# A nanobody on the helical face of a HipA N-terminal subdomain protein

The surface this nanobody covers is mostly a helical stretch, where hydrophobic side chains mingle with glutamines, bordered by loops and a short piece of strand. It belongs to a HipA N-terminal subdomain 1 domain-containing protein.

The target sequence is: MLRLKCIGGPLYGQEYSHPYNEFTFLDQHTGKKFVYRKHTLDFKPPQDFFVAESIPRNFAYQLALQVLHSQYLSKN

The starting nanobody is: QVQLQESGGGLVQPGGSLRLSCAASGSISSLNLVGWYRQPPGKQREWVATILNNGELMYADSVKGRFAISRDNAKNTVYLQMNDLKPEDTAVYYCNAAKGRSISWGQGTQVTVSS

Predicted starting complex, target first:
Amino acid sequence: MLRLKCIGGPLYGQEYSHPYNEFTFLDQHTGKKFVYRKHTLDFKPPQDFFVAESIPRNFAYQLALQVLHSQYLSKN
Amino acid sequence: QVQLQESGGGLVQPGGSLRLSCAASGSISSLNLVGWYRQPPGKQREWVATILNNGELMYADSVKGRFAISRDNAKNTVYLQMNDLKPEDTAVYYCNAAKGRSISWGQGTQVTVSS
Repeated sequence: MLRLKCIGGPLYGQEYSHPYNEFTFLDQHTGKKFVYRKHTLDFKPPQDFFVAESIPRNFAYQLALQVLHSQYLSKN
Repeated sequence: QVQLQESGGGLVQPGGSLRLSCAASGSISSLNLVGWYRQPPGKQREWVATILNNGELMYADSVKGRFAISRDNAKNTVYLQMNDLKPEDTAVYYCNAAKGRSISWGQGTQVTVSS
């Protein structure tokens, strides 16, 4: 069971538990479907995320950085 | 590193509207993304909305249909239009920007929704 933070899409910033490297989320507000795929981003150490397929690869790191940093500030 | 300054917070009745501004010290068009976060009293800071450099918009479920993020590159400012405000929207609102491996936060603006 993977438990990873979601990057982009309607689940951005939330943790999601799923047994596989890919899942589809239905956004009930818009009726749109979002595919999330597991990606390893090059933090130190590297970290795994569920990244929305619609997010261009060059934005995934910055989006992850924003949510990680916001959570750090909330704890400290 | 870019400097960010929020403004537009205040006291508003439920159902009211506010427009927050996030002014940047440099060119906002050079940032990869700009977002809004909020921290309700006694709670963790939570994501609200993000605008990507390519123009894509993302919203938290709790604000969809009520909040709209936009950007004015000429004024180096990102906006958060907040409509149909609820007491649950009471928080300090922060803007945030990222470029490469760098991240910047503003100091926050207080929004209070109370009858």

Residues are numbered sequentially along each chain, without an antibody numbering scheme. All structures and binding changes here are computed predictions, not measurements.

## The loops over Q62 and Q66

Would the A98G variant be predicted to bind better or worse than the starting design? Better, so it becomes the running best. In CDR3, A98 rests against the target's Q62, whereas glycine only grazes Q62 and Q66. The binder's S102 gains a backbone hydrogen bond to Q62, though its N96 loses one to Q66. Removing the methyl group may let the loop settle more comfortably on the helix.

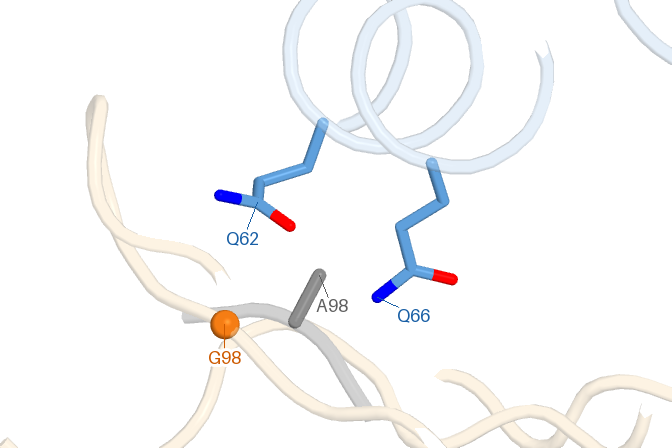
A98G beside the target's Q62 and Q66, with the old side chain in gray, the new one in orange and target residues in blue. In every panel, a dashed line is a polar contact in that particular model; a bond that most other predictions lack is treated as absent in the text.

Is it correct to say that L33V outperforms the running best in predicted binding? It is, and the substitution is kept. At this CDR1 position, both residues lie against the target's Q62, L63 and Q66, but valine adds a backbone hydrogen bond to Q66. The binder's L52 also reaches L63, while its N32 slips off Q62. The shorter side chain plausibly lets the backbone approach the helix.

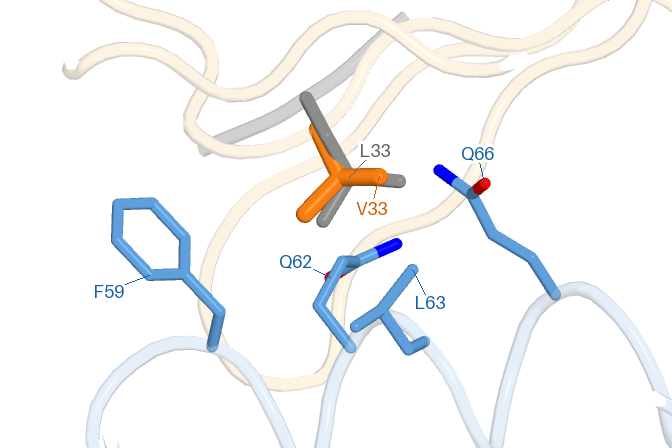
L33V with the target's F59, Q62, L63 and Q66.

How does N32Q/V34M affect the computed favorability of binding? It goes up, and both CDR1 substitutions carry forward. Q32 keeps the contact with the target's F59 and extends to hydrogen-bond with the backbone of N58. Position 34 only skims Q66 as either residue, but the binder's N96 recovers its hydrogen bond to Q66. This variant alone cannot divide the credit.

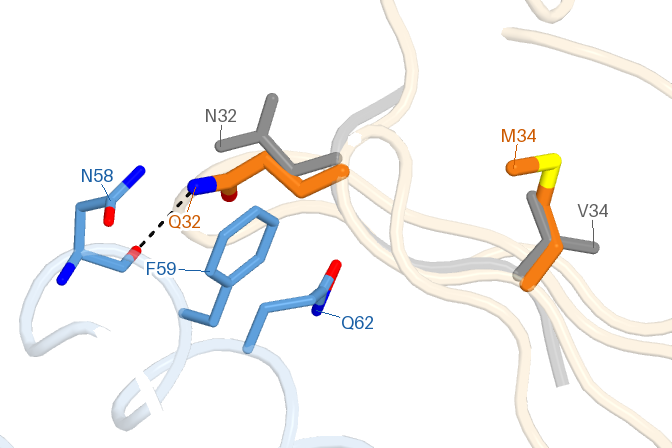
N32Q/V34M with the target's N58, F59 and Q62.

Suppose someone swapped in V33L. Would that be an upgrade for predicted binding? No, a downgrade, so valine stays. Leucine still covers the target's Q62, L63 and Q66, but the backbone bond to Q66 disappears. So do the binder's L52 contact with L63 and its K99 backbone bond to Q62, supporting the idea that leucine props the surfaces apart.

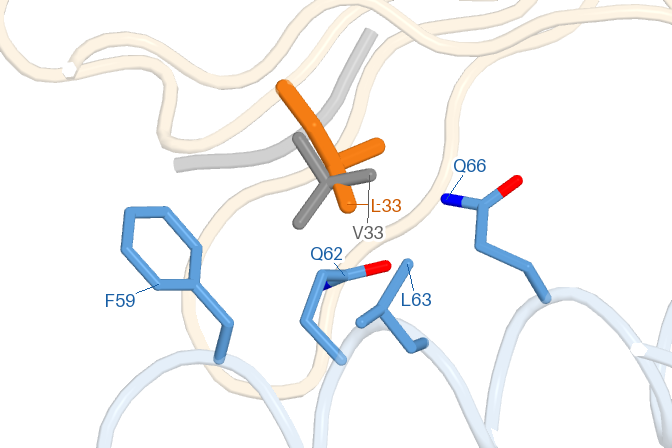
V33L with the target's F59, Q62, L63 and Q66.

Would G98T/I103N, both in CDR3, be expected to bind better or worse than the running best? Far worse, and neither is kept. Threonine presses against the target's Q62 and Q66 and hydrogen-bonds to Q66. N103 bonds to H69 and retains L65, but gives up isoleucine's nonpolar contact with Q66 and H69. The binder's K99 and S102 both lose their backbone bonds to Q62. Crowding at 98, lost hydrophobic cover at 103, or both could be responsible.

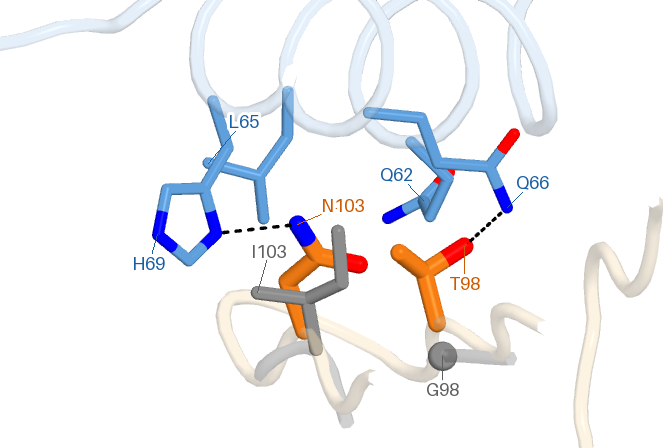
G98T/I103N with the target's Q62, L65, Q66 and H69.

## The F59 edge and the middle of the helix

Does Q32N outperform the running best in modelled binding? No, it is on par, and Q32 remains. Asparagine still touches the target's F59 but loses the bond to the N58 backbone, which therefore seems dispensable. This points to V34M as the likelier source of the earlier gain, although its faint target contact does not explain why.

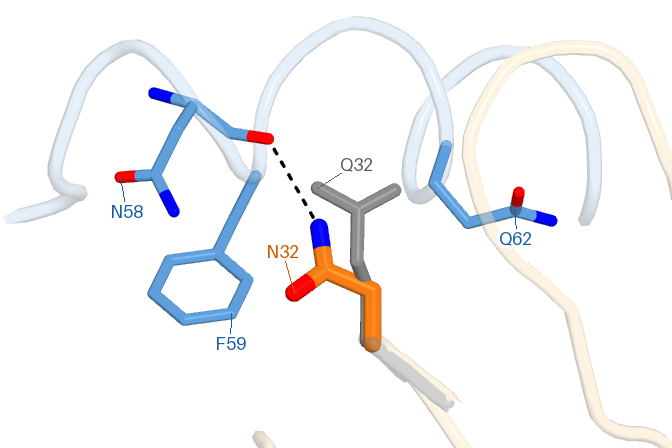
Q32N with the target's N58, F59 and Q62.

What does N96M do to the predicted favorability of binding? It falls steeply, so asparagine stays. At the base of CDR3, N96 hydrogen-bonds to the target's Q66, while methionine merely leans on it. A glutamine amide enclosed in an interface generally needs polar partners, and a longer, nonpolar side chain probably serves it poorly.

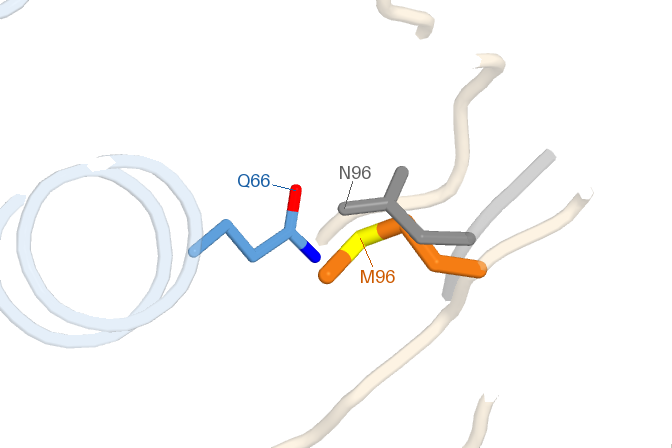
N96M with the target's Q66.

Would swapping in N53F be an upgrade for computed binding? No, it is a downgrade and is dropped. In CDR2, N53 sits against the target's F59. Two aromatic rings might pair well, yet the phenylalanine hardly reaches F59. The binder's V33 also loses its L63 contact and its backbone bond to Q66, suggesting that the ring disturbs the neighboring loop's fit.

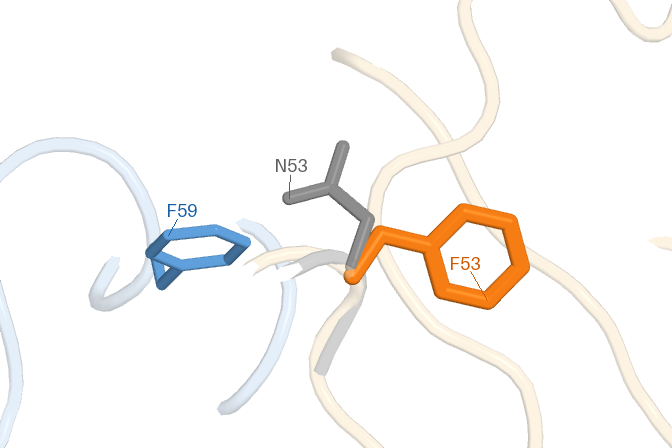
N53F with the target's F59.

Is V33T predicted to bind better or worse than the running best? Worse, so valine remains. Threonine has nearly the same shape, still touches the target's Q62 and L63, and hydrogen-bonds to Q66. However, valine's backbone bond and snug contact with Q66 are gone. Next to L63, this position appears to prefer a side chain that is both compact and nonpolar.

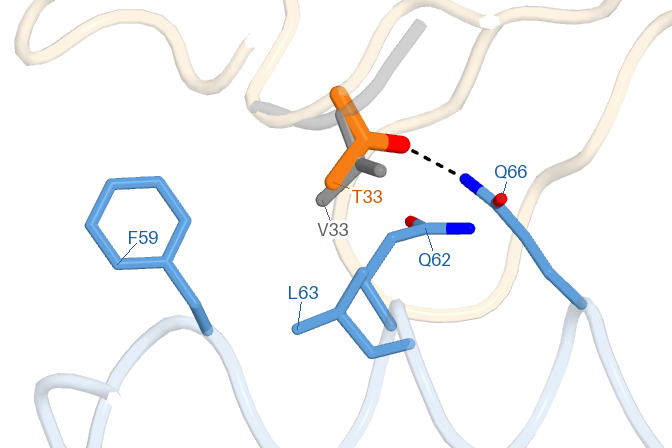
V33T with the target's F59, Q62, L63 and Q66.

Is it correct that Q32Y beats the running best in predicted binding? No, it underperforms and is set aside. Tyrosine lies against the target's N58 and F59 without bonding to the N58 backbone. Since asparagine lacks that bond at no clear cost, the ring's bulk is the more likely problem.

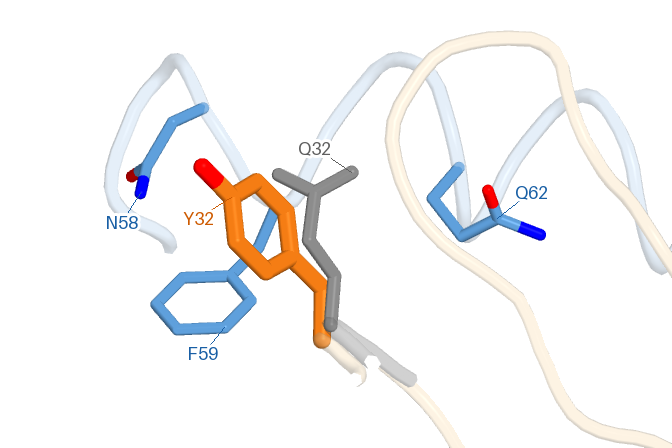
Q32Y with the target's N58, F59 and Q62.

## CDR3 and the flanking target loops

How does the CDR3 pair N96H/G100Y affect the modelled favorability of binding? It goes down, and neither is kept. Histidine preserves a hydrogen bond to the target's Q66 and adds close contact. G100 only brushes Y61, Q62 and L65, while Y100 bonds to Q62 through its backbone. Elsewhere, the binder loses V33's backbone bond to Q66, L52's contact with L63 and M58's with G8. Either larger residue could be shifting the fit.

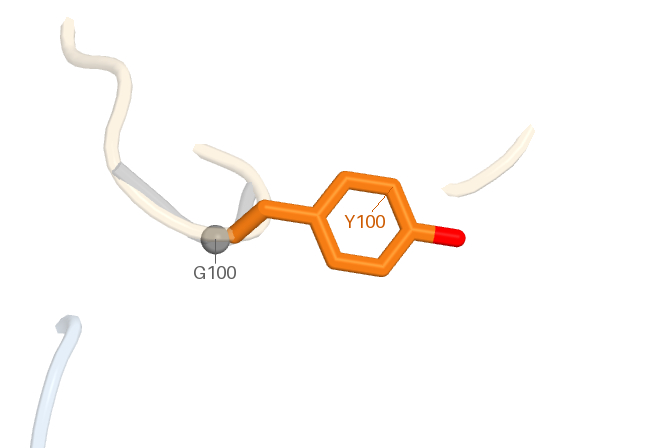
G100Y, with no target residue close enough to be drawn.

Suppose T50G were swapped in. Would predicted binding improve? No, it declines, so threonine stays. T50 in CDR2 makes only glancing contact with the target's Y12 and L63, and glycine makes no lasting contact at all. The binder's M58 also loses its hold on both residues, so T50 may matter as a support for that methionine.

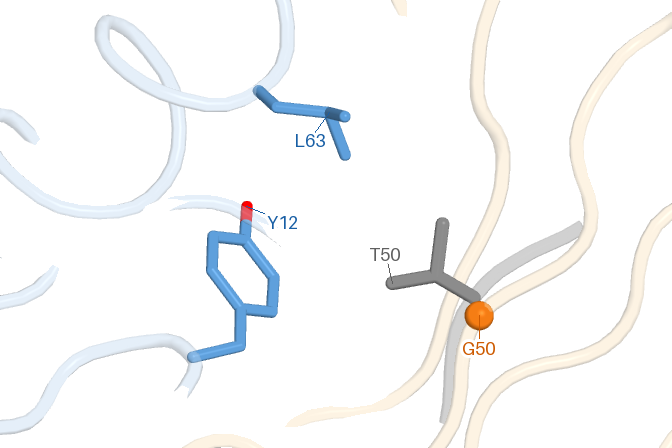
T50G with the target's Y12 and L63.

Would R101I/S102D be expected to bind better or worse than the running best? About the same, so the running best stands. In CDR3, R101 forms a salt bridge with the target's D42 and hydrogen-bonds to the D42 backbone and to Y61. Isoleucine keeps only a nonpolar contact with Y61, while D102 preserves serine's backbone bond to Q62. The salt bridge may be worth little, as exposed ones often are, or the two substitutions may offset each other.

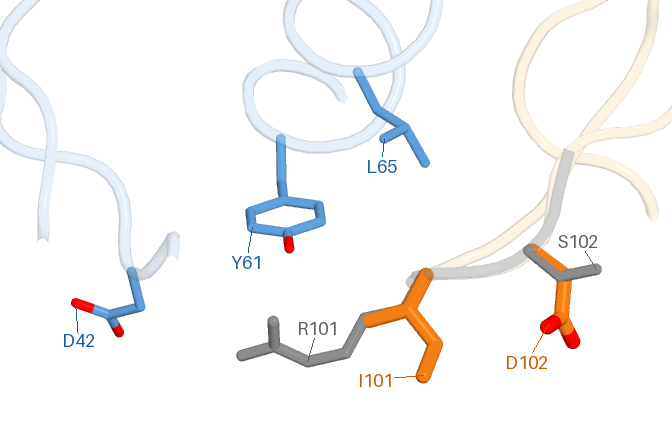
R101I/S102D with the target's D42, Y61 and L65.

## CDR3 along L65 and Q66

Does G98L outperform the running best in computed binding? No, it falls far short and is discarded. Where glycine scarcely meets the helix, leucine pushes against the target's Q62, L65 and Q66. The binder's V33 loses both its contact and its backbone bond with Q66, and Q32 shifts from N58 to Q62. As the alanine and threonine results also suggest, a side chain here seems to get in the way.

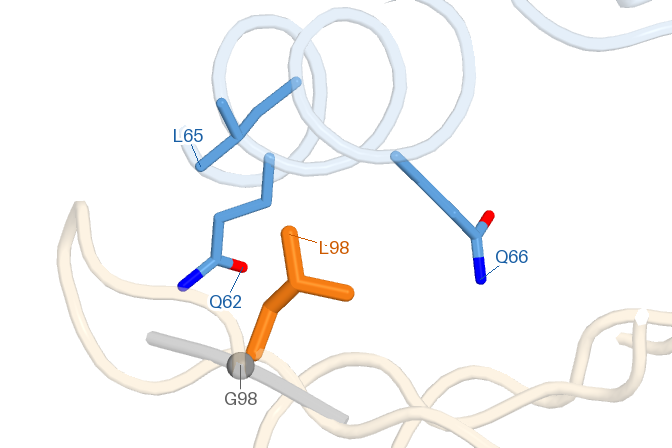
G98L with the target's Q62, L65 and Q66.

How does I103L affect the predicted favorability of binding? It is essentially unchanged, and isoleucine stays. Both residues cover the target's L65, Q66 and H69. The binder's Y37 gains contact with Q66 as its K99 loses the backbone bond to Q62. This patch apparently accepts either hydrophobic shape.

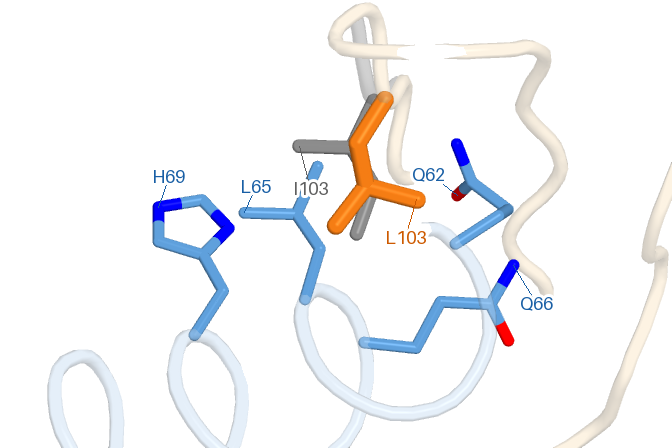
I103L with the target's Q62, L65, Q66 and H69.

Would N96Y be an upgrade for modelled binding? No, it is a large downgrade and is not kept. Tyrosine touches the target's Q66 but does not replace asparagine's hydrogen bond. The binder's V33 also comes away from Q66, and its L52 from L63. The ring probably costs a polar partner and crowds the site as well.

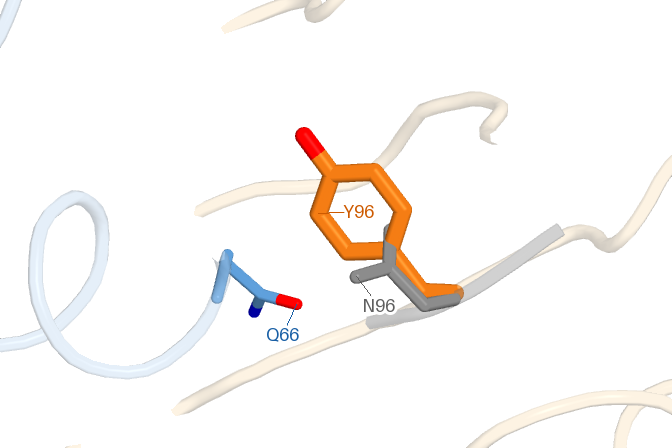
N96Y with the target's Q66.

Is N96Y/S102F predicted to bind better or worse than the running best? Far worse, so it is dropped. Y96 again touches the target's Q66 without a hydrogen bond, and the binder's V33 again loses its grip there. F102 keeps the backbone bond to Q62, while R101 loses its bond to the D42 backbone. N96Y alone is enough for a large drop, and phenylalanine does not rescue it.

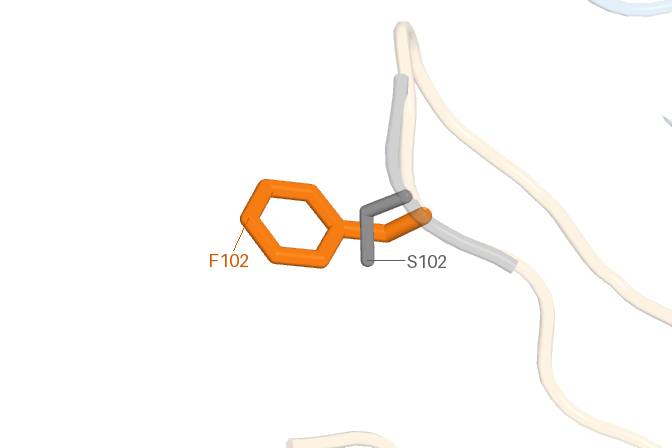
S102F, with no target residue close enough to be drawn.

Is it correct that N96V/K99N outperforms the running best in predicted binding? No, it does far worse and is not kept. In the running best, N96 bonds to the target's Q66 and the K99 backbone to Q62. The variant cannot be placed reliably on the target, so its contacts are unknown. Losing asparagine fits the other results at 96, but K99N may contribute.

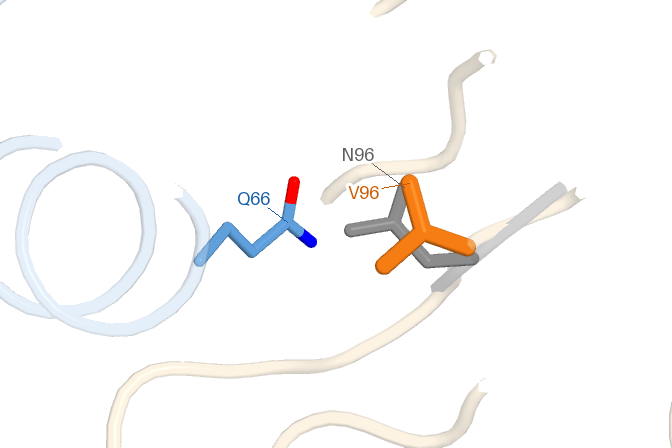
N96V beside the target's Q66, with the variant laid onto the earlier design's pose.

## What this surface asks of a binder

The best design overall is N32Q/L33V/V34M/A98G. It is predicted to bind far better than the start, with moderate confidence in the modelled interface.

Its sequence is: QVQLQESGGGLVQPGGSLRLSCAASGSISSLQVMGWYRQPPGKQREWVATILNNGELMYADSVKGRFAISRDNAKNTVYLQMNDLKPEDTAVYYCNAGKGRSISWGQGTQVTVSS

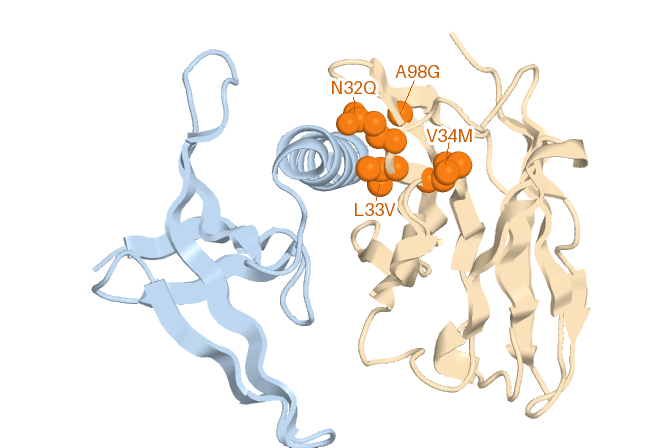
The final complex, with the target in pale blue, the binder in pale orange and side chains that differ from the start as orange spheres.

The predictions favor a close fit around the target's Q62, L63 and Q66. On the binder, that means glycine at 98, a compact nonpolar valine at 33, and asparagine at 96 as a hydrogen-bond partner for Q66. They also favor keeping M34, and T50 alongside M58. Position 32 accepts glutamine or asparagine, 103 accepts isoleucine or leucine, and 101 and 102 tolerate at least one joint change. The untested framework contacts persist in the final model, including R45 and W105 near the target's L73, W47 against Y12, and K64 paired with D27.

The main things to avoid are bulk at 96 and 98, leucine or threonine at 33, and aromatic rings at 32 and 53 beside the target's F59. On this surface, the predictions favor side chains that leave the binder's backbone room to reach the glutamines.